The target is ribose-5-phosphate isomerase from a Clostridiales bacterium.

Target sequence: MIILAYDHGAYKMFQKIKKYLSAQGIEYKEFASKEYDALDNFSSFAKSANTEVLKGNIGIYGCRSGLGMSMASNRKKGIRGALCINPRFAQMSRKHNDANVCILPCDYICFCRAKRIINKFLKTEFLGGKYQKRVDELDDIN

Starting nanobody, numbered sequentially along the chain: QVQLQESGGGLVQPGGSLRLSCAASGTESLGIIVGWYRQAPGKERELVASIGFLDFKTYAESVEGRFTISRDNVKNTLYLQMNSLKPEDTAMYYCRDGVRGSWGQGTQVTVSS

Predicted complex (target, then binder):
């Protein structure tokens, strides 16, 4: 399934994303405040969502710039979160880096671009080969 | 943690068939993105076939029409049906959970006359 994590800065975007996923028949689980909450904490949502991703799911996370969510998500070993500003970032994050979390900079993209980013992320396969060595080294950094 | 064990490799003549299996064990099921890779001696590991989101299947051009990937989520098992095998299909075949980046130990497929 898809694991969603987002804070108040991405709230409106992720309401549209949930409607899109439901219309496609895609099951999802979300970690966010149930209503808009300007004081919510993206770090706790990322922590909970990371656990679900590591059970064999794909993550789609978001905040205003995506930077905080990117930093928070990547603190967990095994998470390969990619901040994607366009569909080419999504493609390359999958092909070269085996990303398992797509992070959206919700203040800097429209919903139409978010849909294209998500679709490209979900449909692109990891290449392996020389890129496998680079990915394996990520979990050895600390 | 997911642990992967491949089986079903062996020696086969050109034109023959084999069915590879990859059983997942441990406390977790296979992730939603799974695939088969192969590595011939002296070459890099390459994608052979994968099942992505919503069962979207991708095949390497060299195996399309001859190989079929499938999965059984109840048995937590990934399959690769290999038909019309050629000597160039000789390689160590690996199962991968694409979400976790986990690999099996591999199973050898050798196609020789």
């Amino acid at each position: 399934m898809i694991i969603l994590a987002y804070d108040h800065g991405a709230y409106k975007m992720f309401q549209k994303i949930k409607k899109y996923l439901s219309a496609q028949g895609i099951e999802y689980k979300e970690f966010a405040s149930k209503e808009y909450d300007a004081l919510d904490n993206f770090s706790s949502f990322a922590k909970s969502a990371n656990t679900e991703v590591l059970k064999g799911n794909i993550g789609i996370y978001g905040c205003r710039s995506g930077l905080g969510m990117s930093m928070a998500s990547n603190r967990k070993k095994g998470i390969r979160g990619a901040l994607c500003i366009n569909p080419r970032f999504a493609q390359m994050s999958r092909k070269h880096n085996d990303a398992n979390v797509c992070i959206l900079p919700c203040d800097y993209i429209c919903f139409c671009r978010a849909k294209r980013i998500i679709n490209k992320f979900l449909k692109t396969e990891f290449l392996g080969g020389k890129y496998q060595k680079r990915v394996d080294e990520l979990d050895d950094i600390n | 943690q997911v642990q992967l064990q491949e089986s079903g490799g062996g020696l086969v003549q050109p034109g023959g068939s084999l069915r590879l299996s990859c059983a997942a064990s441990g406390t977790e099921s296979l992730g939603i993105i799974v695939g088969w890779y192969r590595q011939a001696p002296g070459k890099e590991r390459e994608l052979v076939a994968s099942i992505g989101f919503l069962d979207f299947k991708t095949y390497a051009e060299s195996v399309e029409g001859r190989f079929t990937i499938s999965r059984d989520n109840v048995k937590n098992t990934l399959y690769l049906q290999m038909n019309s095998l050629k000597p160039e299909d000789t390689a160590m075949y690996y199962c991968r959970d694409g979400v976790r980046g986990s690999w099996g130990q591999g199973t050898q497929v050798t196609v020789s006359s």

Nothing was measured in a lab, and every structure and effect described here is a computer prediction.

The first mutant, Phe56Tyr in CDR2, left predicted affinity essentially unchanged. Phenylalanine had made no consistent contact, and tyrosine only grazed the target's Lys123, so the added hydroxyl apparently had little to work with. The starting design remained the reference.

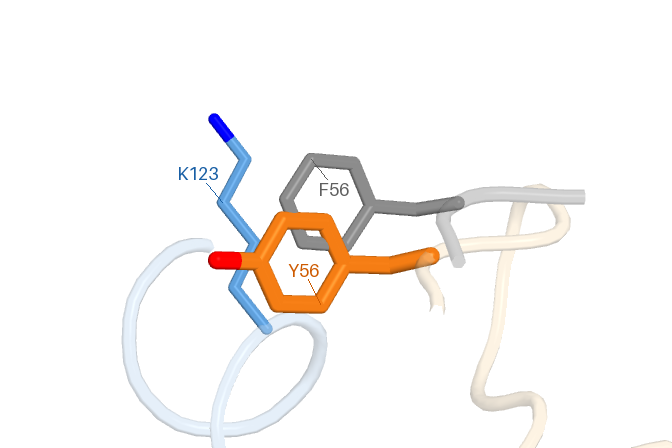
Phe56Tyr beside the target's Lys123, with the old side chain in gray, the new one in orange and target residues in blue. The close-ups each come from a single predicted structure, whose polar contacts are dashed; the discussion ignores those that don't recur across predictions.

Ser50Arg/Gly52Leu, both in CDR2, decreased predicted affinity. Ser50 had rested against the target's Glu125, which Gly52 also brushed, and the mutant could not be placed reliably. Arginine might seem a natural partner for glutamate, but two large side chains may not fit where such small ones had been. The pair was dropped.

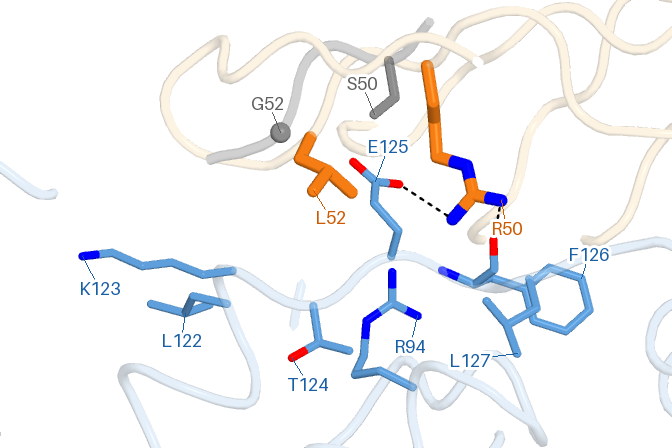
Ser50Arg/Gly52Leu with the target's Arg94 and the stretch from Leu122 to Leu127.

With Ser29Tyr in CDR1, predicted affinity decreased. The serine had only skimmed the target's Lys55, yet the tyrosine version had no dependable binding pose. So faint a contact does not explain the loss, and serine stayed.

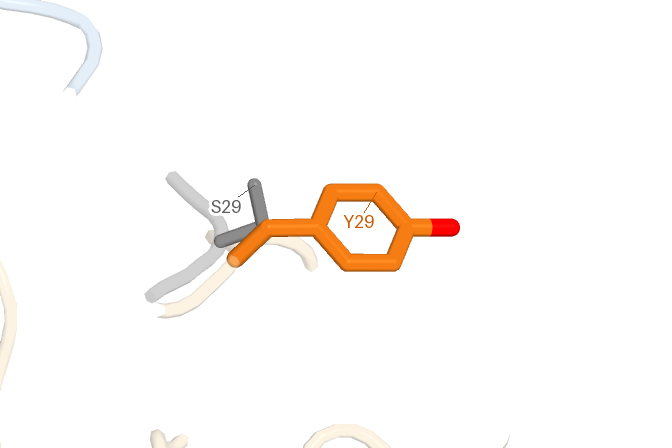
Ser29Tyr, with no target residue near enough to be drawn.

Val34Met, also in CDR1, increased predicted affinity and became the reference. Neither side chain touched the target consistently, so any benefit was presumably indirect, perhaps through the nanobody's own packing.

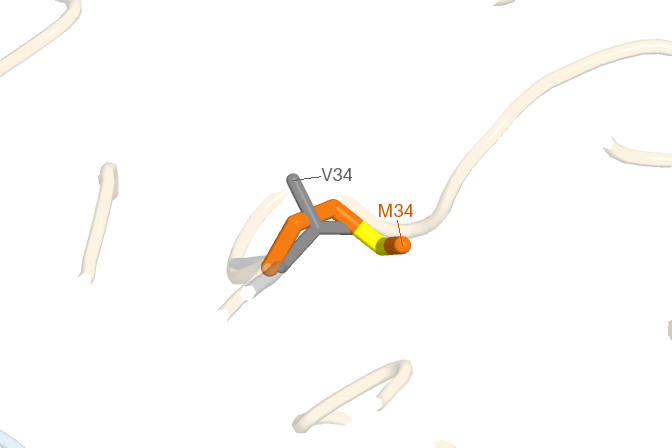
Val34Met, with no target residue within drawing distance.

Phe56Tyr/Arg100Lys brought a large increase in predicted affinity, and both mutations were carried forward. In CDR3, Arg100 had lain against the target's Lys55 and hydrogen-bonded to its backbone, whereas Lys100 sat against the target's Gly56. The binder's residue 56 met the target's Lys123 both before and after.

The whole pose also shifted. The binder's Ile32 gave up a backbone hydrogen bond to the target's Gly56 and its contacts with Asn57 and Ile58. In exchange, the binder's Ile33 reached the target's Leu122 and Glu125, and framework Tyr37 reached Glu125 too. This reseating may have mattered more than either side chain's own contacts. Phe56Tyr alone had been neutral earlier, but Arg100Lys was never tried alone, so the credit belongs to the pair.

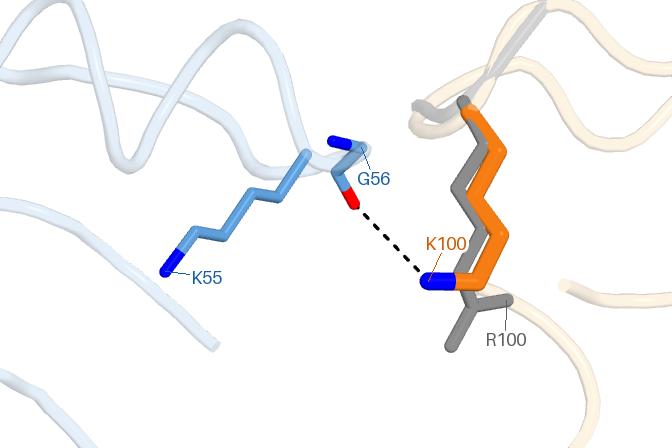
Arg100Lys near the target's Lys55 and Gly56, with the old binder overlaid on the new pose.

For Ser50Gly/Arg96Phe, predicted affinity decreased sharply, and no reliable pose emerged. In the reference, Ser50 touched the target's Glu125, while Arg96 in CDR3 formed salt bridges with Asp98 and Glu125 and leaned on Phe126, despite the like charge of the target's Arg94 nearby. Phenylalanine cannot pair with those acids, a plausible cause of the loss, although the change at position 50 may have contributed. Neither mutation was kept.

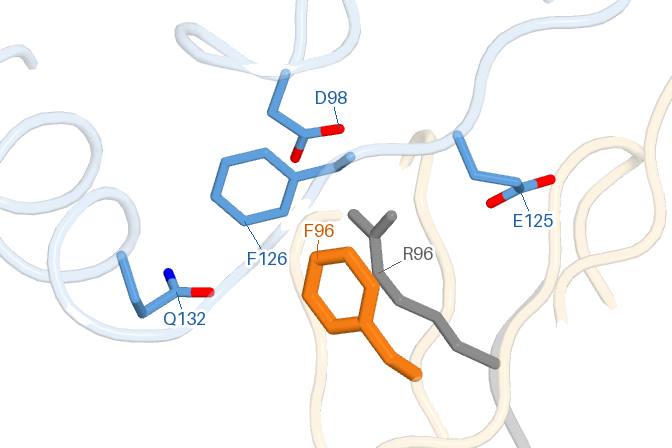
Arg96Phe with the target's Asp98, Glu125, Phe126 and Gln132.

Gly31Ser/Gly101Arg increased predicted affinity, making this mutant the reference. Position 31 in CDR1 had no steady contact with either residue. In CDR3, Gly101 had had none either, but Arg101 hydrogen-bonded to the backbone of the target's Val53 and Asn57 and lay along Asn100. Arginine's long reach and several hydrogen-bond donors suit exposed backbone carbonyls. These bonds probably outweighed its closeness to the target's positive Arg80 and the loss of a backbone hydrogen bond from the binder's Gly98 to the target's Arg94, though a role for Ser31 cannot be excluded.

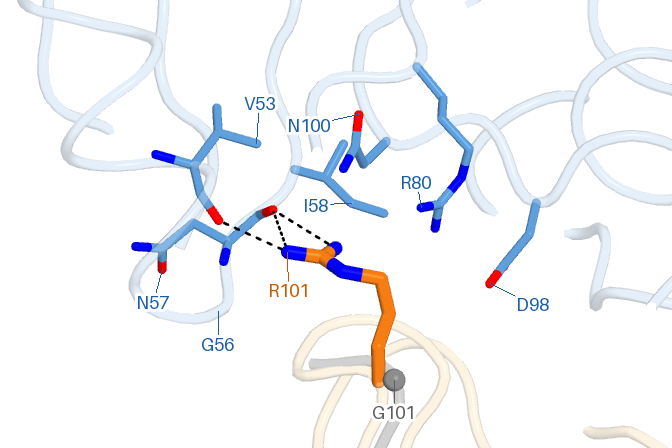
Gly101Arg among the target's Val53, Asn57, Arg80, Asp98 and Asn100.

Ser50Asp/Arg101Pro caused a steep decrease in predicted affinity and was discarded. The model could not settle on a pose, but each mutation had a likely cost. Aspartate put a negative charge where serine had met the target's Glu125. Proline could not donate Arg101's hydrogen bonds to the target's Val53 and Asn57, and it would also have constrained the loop.

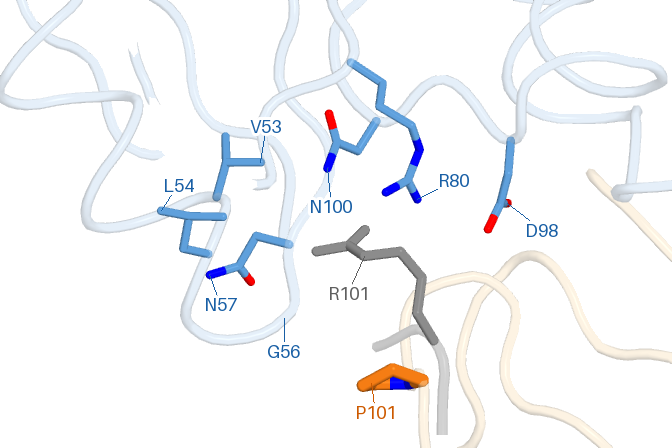
Arg101Pro overlaid on the earlier design's pose, near the target's Val53, Asn57, Arg80 and Asn100.

Under Phe53Tyr/Arg101Lys, predicted affinity held about level. Phe53 in CDR2 had nestled among the target's Gln24, Ile26, Asn119, Leu122 and Lys123, with a backbone hydrogen bond to Leu122. Tyrosine kept that seat and added hydrogen bonds to the target's Tyr20 and Gln24. Lys101 traded arginine's bonds to the target backbone for a salt bridge with Asp98, while lying near the target's positive Arg80 and Arg94. The binder's Gly98 regained its bond to Arg94, and Lys100 bonded to the backbone of the target's Gly56. The gains and losses may have cancelled, and the reference stood.

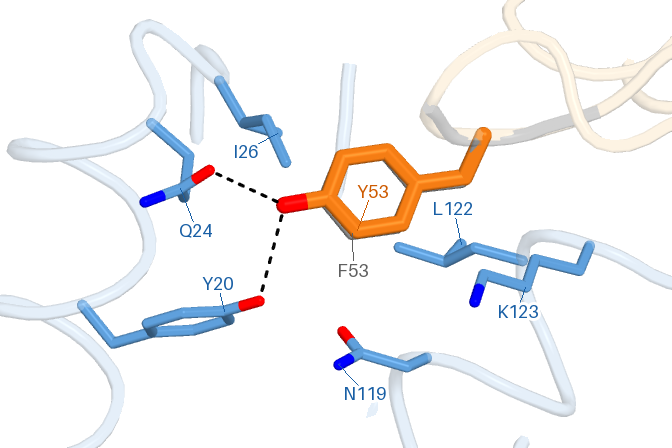
Phe53Tyr with the target's Tyr20, Gln24, Ile26, Asn119, Leu122 and Lys123.

Val99Ile/Arg101Ser, both in CDR3, decreased predicted affinity and was not retained. Isoleucine preserved valine's contacts with the target's Asn57 and Ile58. Serine, however, merely brushed the target's Asp98 and made none of arginine's hydrogen bonds. That looks like the main cost, though the extra bulk at 99 was not tested separately. The bond from the binder's Gly98 to the target's Arg94 returned without making up the difference.

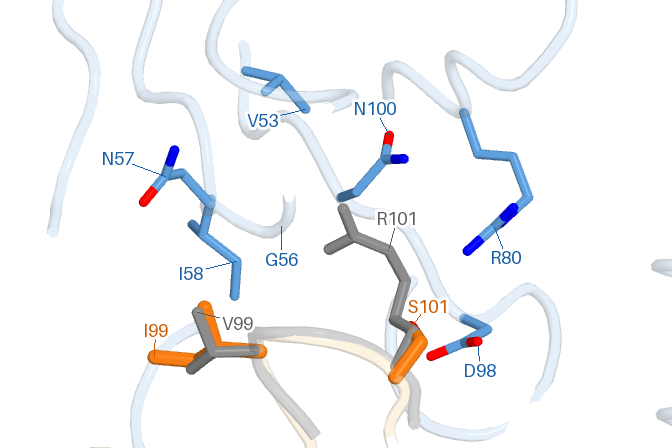
Val99Ile/Arg101Ser with the target's Val53, Asn57, Ile58, Asp98 and Asn100.

After Phe53Tyr/Tyr56Phe, predicted affinity decreased. Tyr53 again hydrogen-bonded to the target's Tyr20 and Gln24, Phe56 still lay against Lys123, and the binder's Gly98 again bonded to the target's Arg94. These contacts do not account for the decline, and they show that more hydrogen bonds need not mean tighter predicted binding. The reference kept Phe53 and Tyr56.

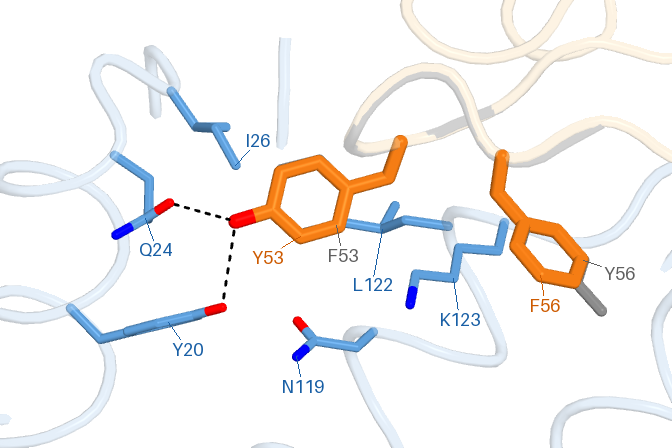
Phe53Tyr/Tyr56Phe near the target's Tyr20, Gln24, Ile26, Leu122 and Lys123.

Phe53Tyr/Tyr56Arg produced a large decrease in predicted affinity, with no trustworthy pose, and was set aside. Since Tyr53 had fitted in the earlier mutants, suspicion falls on Arg56. It replaced an aromatic ring, suited to lying along the carbon chain of the target's Lys123, with a charge that lysine would repel.

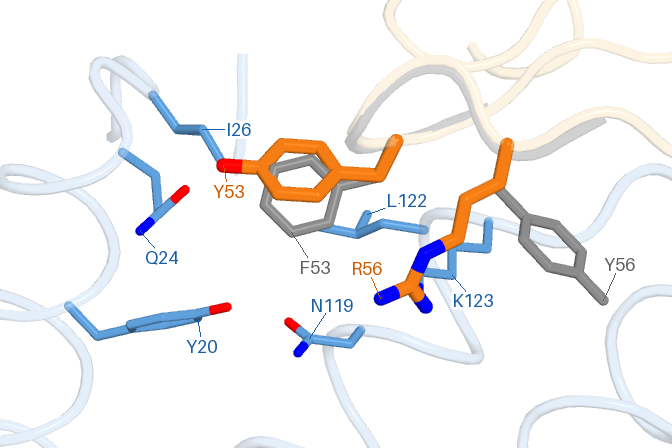
Phe53Tyr/Tyr56Arg overlaid on the earlier design's pose, near the target's Gln24, Ile26, Leu122 and Lys123.

With Ser50Lys/Val99Ile, predicted affinity decreased greatly, and the reference was retained. Ser50 had touched the target's Glu125, and Val99 its Asn57 and Ile58, but the mutant's placement was too uncertain to read contacts from. Ile99 had allowed a pose before, so lysine is the likelier culprit. Every mutant that replaced Ser50, whether with a positive, negative or absent side chain, lacked a reliable pose. This suggests a need for serine's particular size and polarity, although each also carried a second mutation.

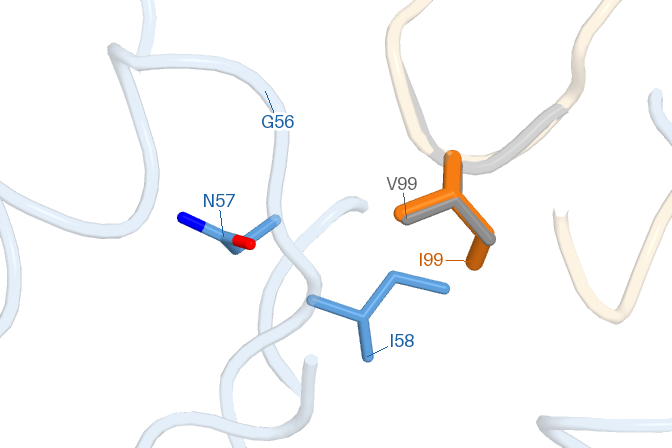
Val99Ile overlaid on the earlier design's pose, beside the target's Gly56, Asn57 and Ile58.

Val99Leu on its own sharply decreased predicted affinity and was dropped. Leucine still touched the target's Ile58 but lost Asn57. The binder's Arg101 also lost its hydrogen bonds to the target's Val53 and Asn57 and its contact with Asn100. Leucine is longer than valine and branches farther from the backbone, so it probably nudged the loop out of position. One extra carbon was enough to disturb a nearby residue's contacts.

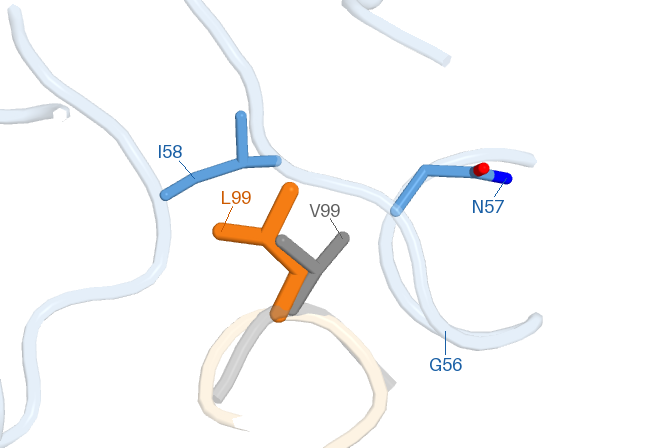
Val99Leu beside the target's Gly56, Asn57 and Ile58.

Tyr56Asp/Val99Tyr led to a large decrease in predicted affinity and was not kept. Asp56 touched the target's Lys123 but formed no salt bridge, despite the opposite charges. Tyr99, like leucine, reached the target's Ile58 and missed Asn57. The binder's Arg101 lost its bond to the target's Val53, and Tyr37 lost its hydrogen bond and packing with Glu125. Bulk at 99 may again have unseated the loop, though the two mutations cannot be separated.

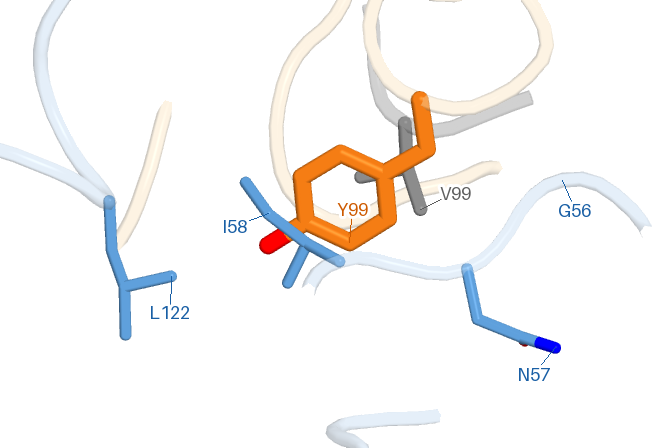
Val99Tyr with the target's Gly56, Asn57, Ile58 and Leu122.

The best design overall carried Gly31Ser, Val34Met, Phe56Tyr, Arg100Lys and Gly101Arg. Its interface was modelled with confidence, and its predicted affinity was far above that of the start.

Final sequence: QVQLQESGGGLVQPGGSLRLSCAASGTESLSIIMGWYRQAPGKERELVASIGFLDYKTYAESVEGRFTISRDNVKNTLYLQMNSLKPEDTAMYYCRDGVKRSWGQGTQVTVSS

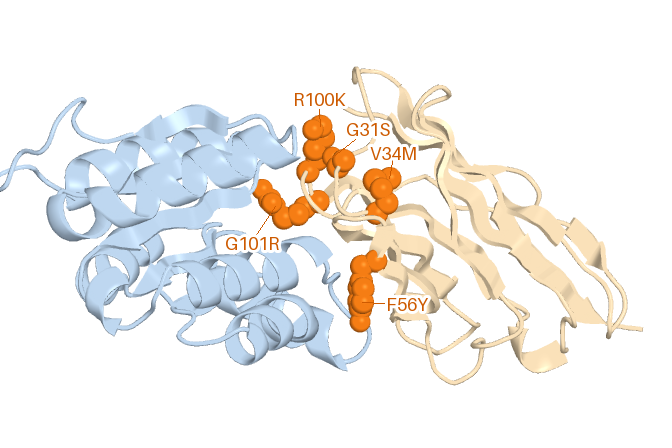
The final complex, with the target in pale blue, the binder in pale orange and the side chains that differ from the start as orange spheres.

The predictions favor a binder that grips two regions of this target. Along the target's Leu122 to Lys130, they favor hydrophobic Ile32 and Ile33 against Leu122, an aromatic ring at binder position 53 between Ile26 and Leu122, and Tyr56 against Lys123. The target's Glu125 is best met by the binder's small Ser50, hydrogen-bonding Tyr37 and positive Arg96, which also pairs with the target's Asp98. Framework Arg45 and Leu47 add backbone hydrogen bonds to the target's Gly129 and Leu127.

Around the target's Val53 to Ile58, the predictions favor a compact valine at binder position 99, lysine at 100 and a long, positive hydrogen-bond donor at 101, with arginine the best supported. Met34 is favored as well, without any steady contact. They disfavor larger side chains at 99 and tyrosine at 29. On the weaker evidence of paired mutations, they also argue against replacing Ser50, enlarging Gly52, removing the positive charge at 96 or 101, and placing either charge at 56.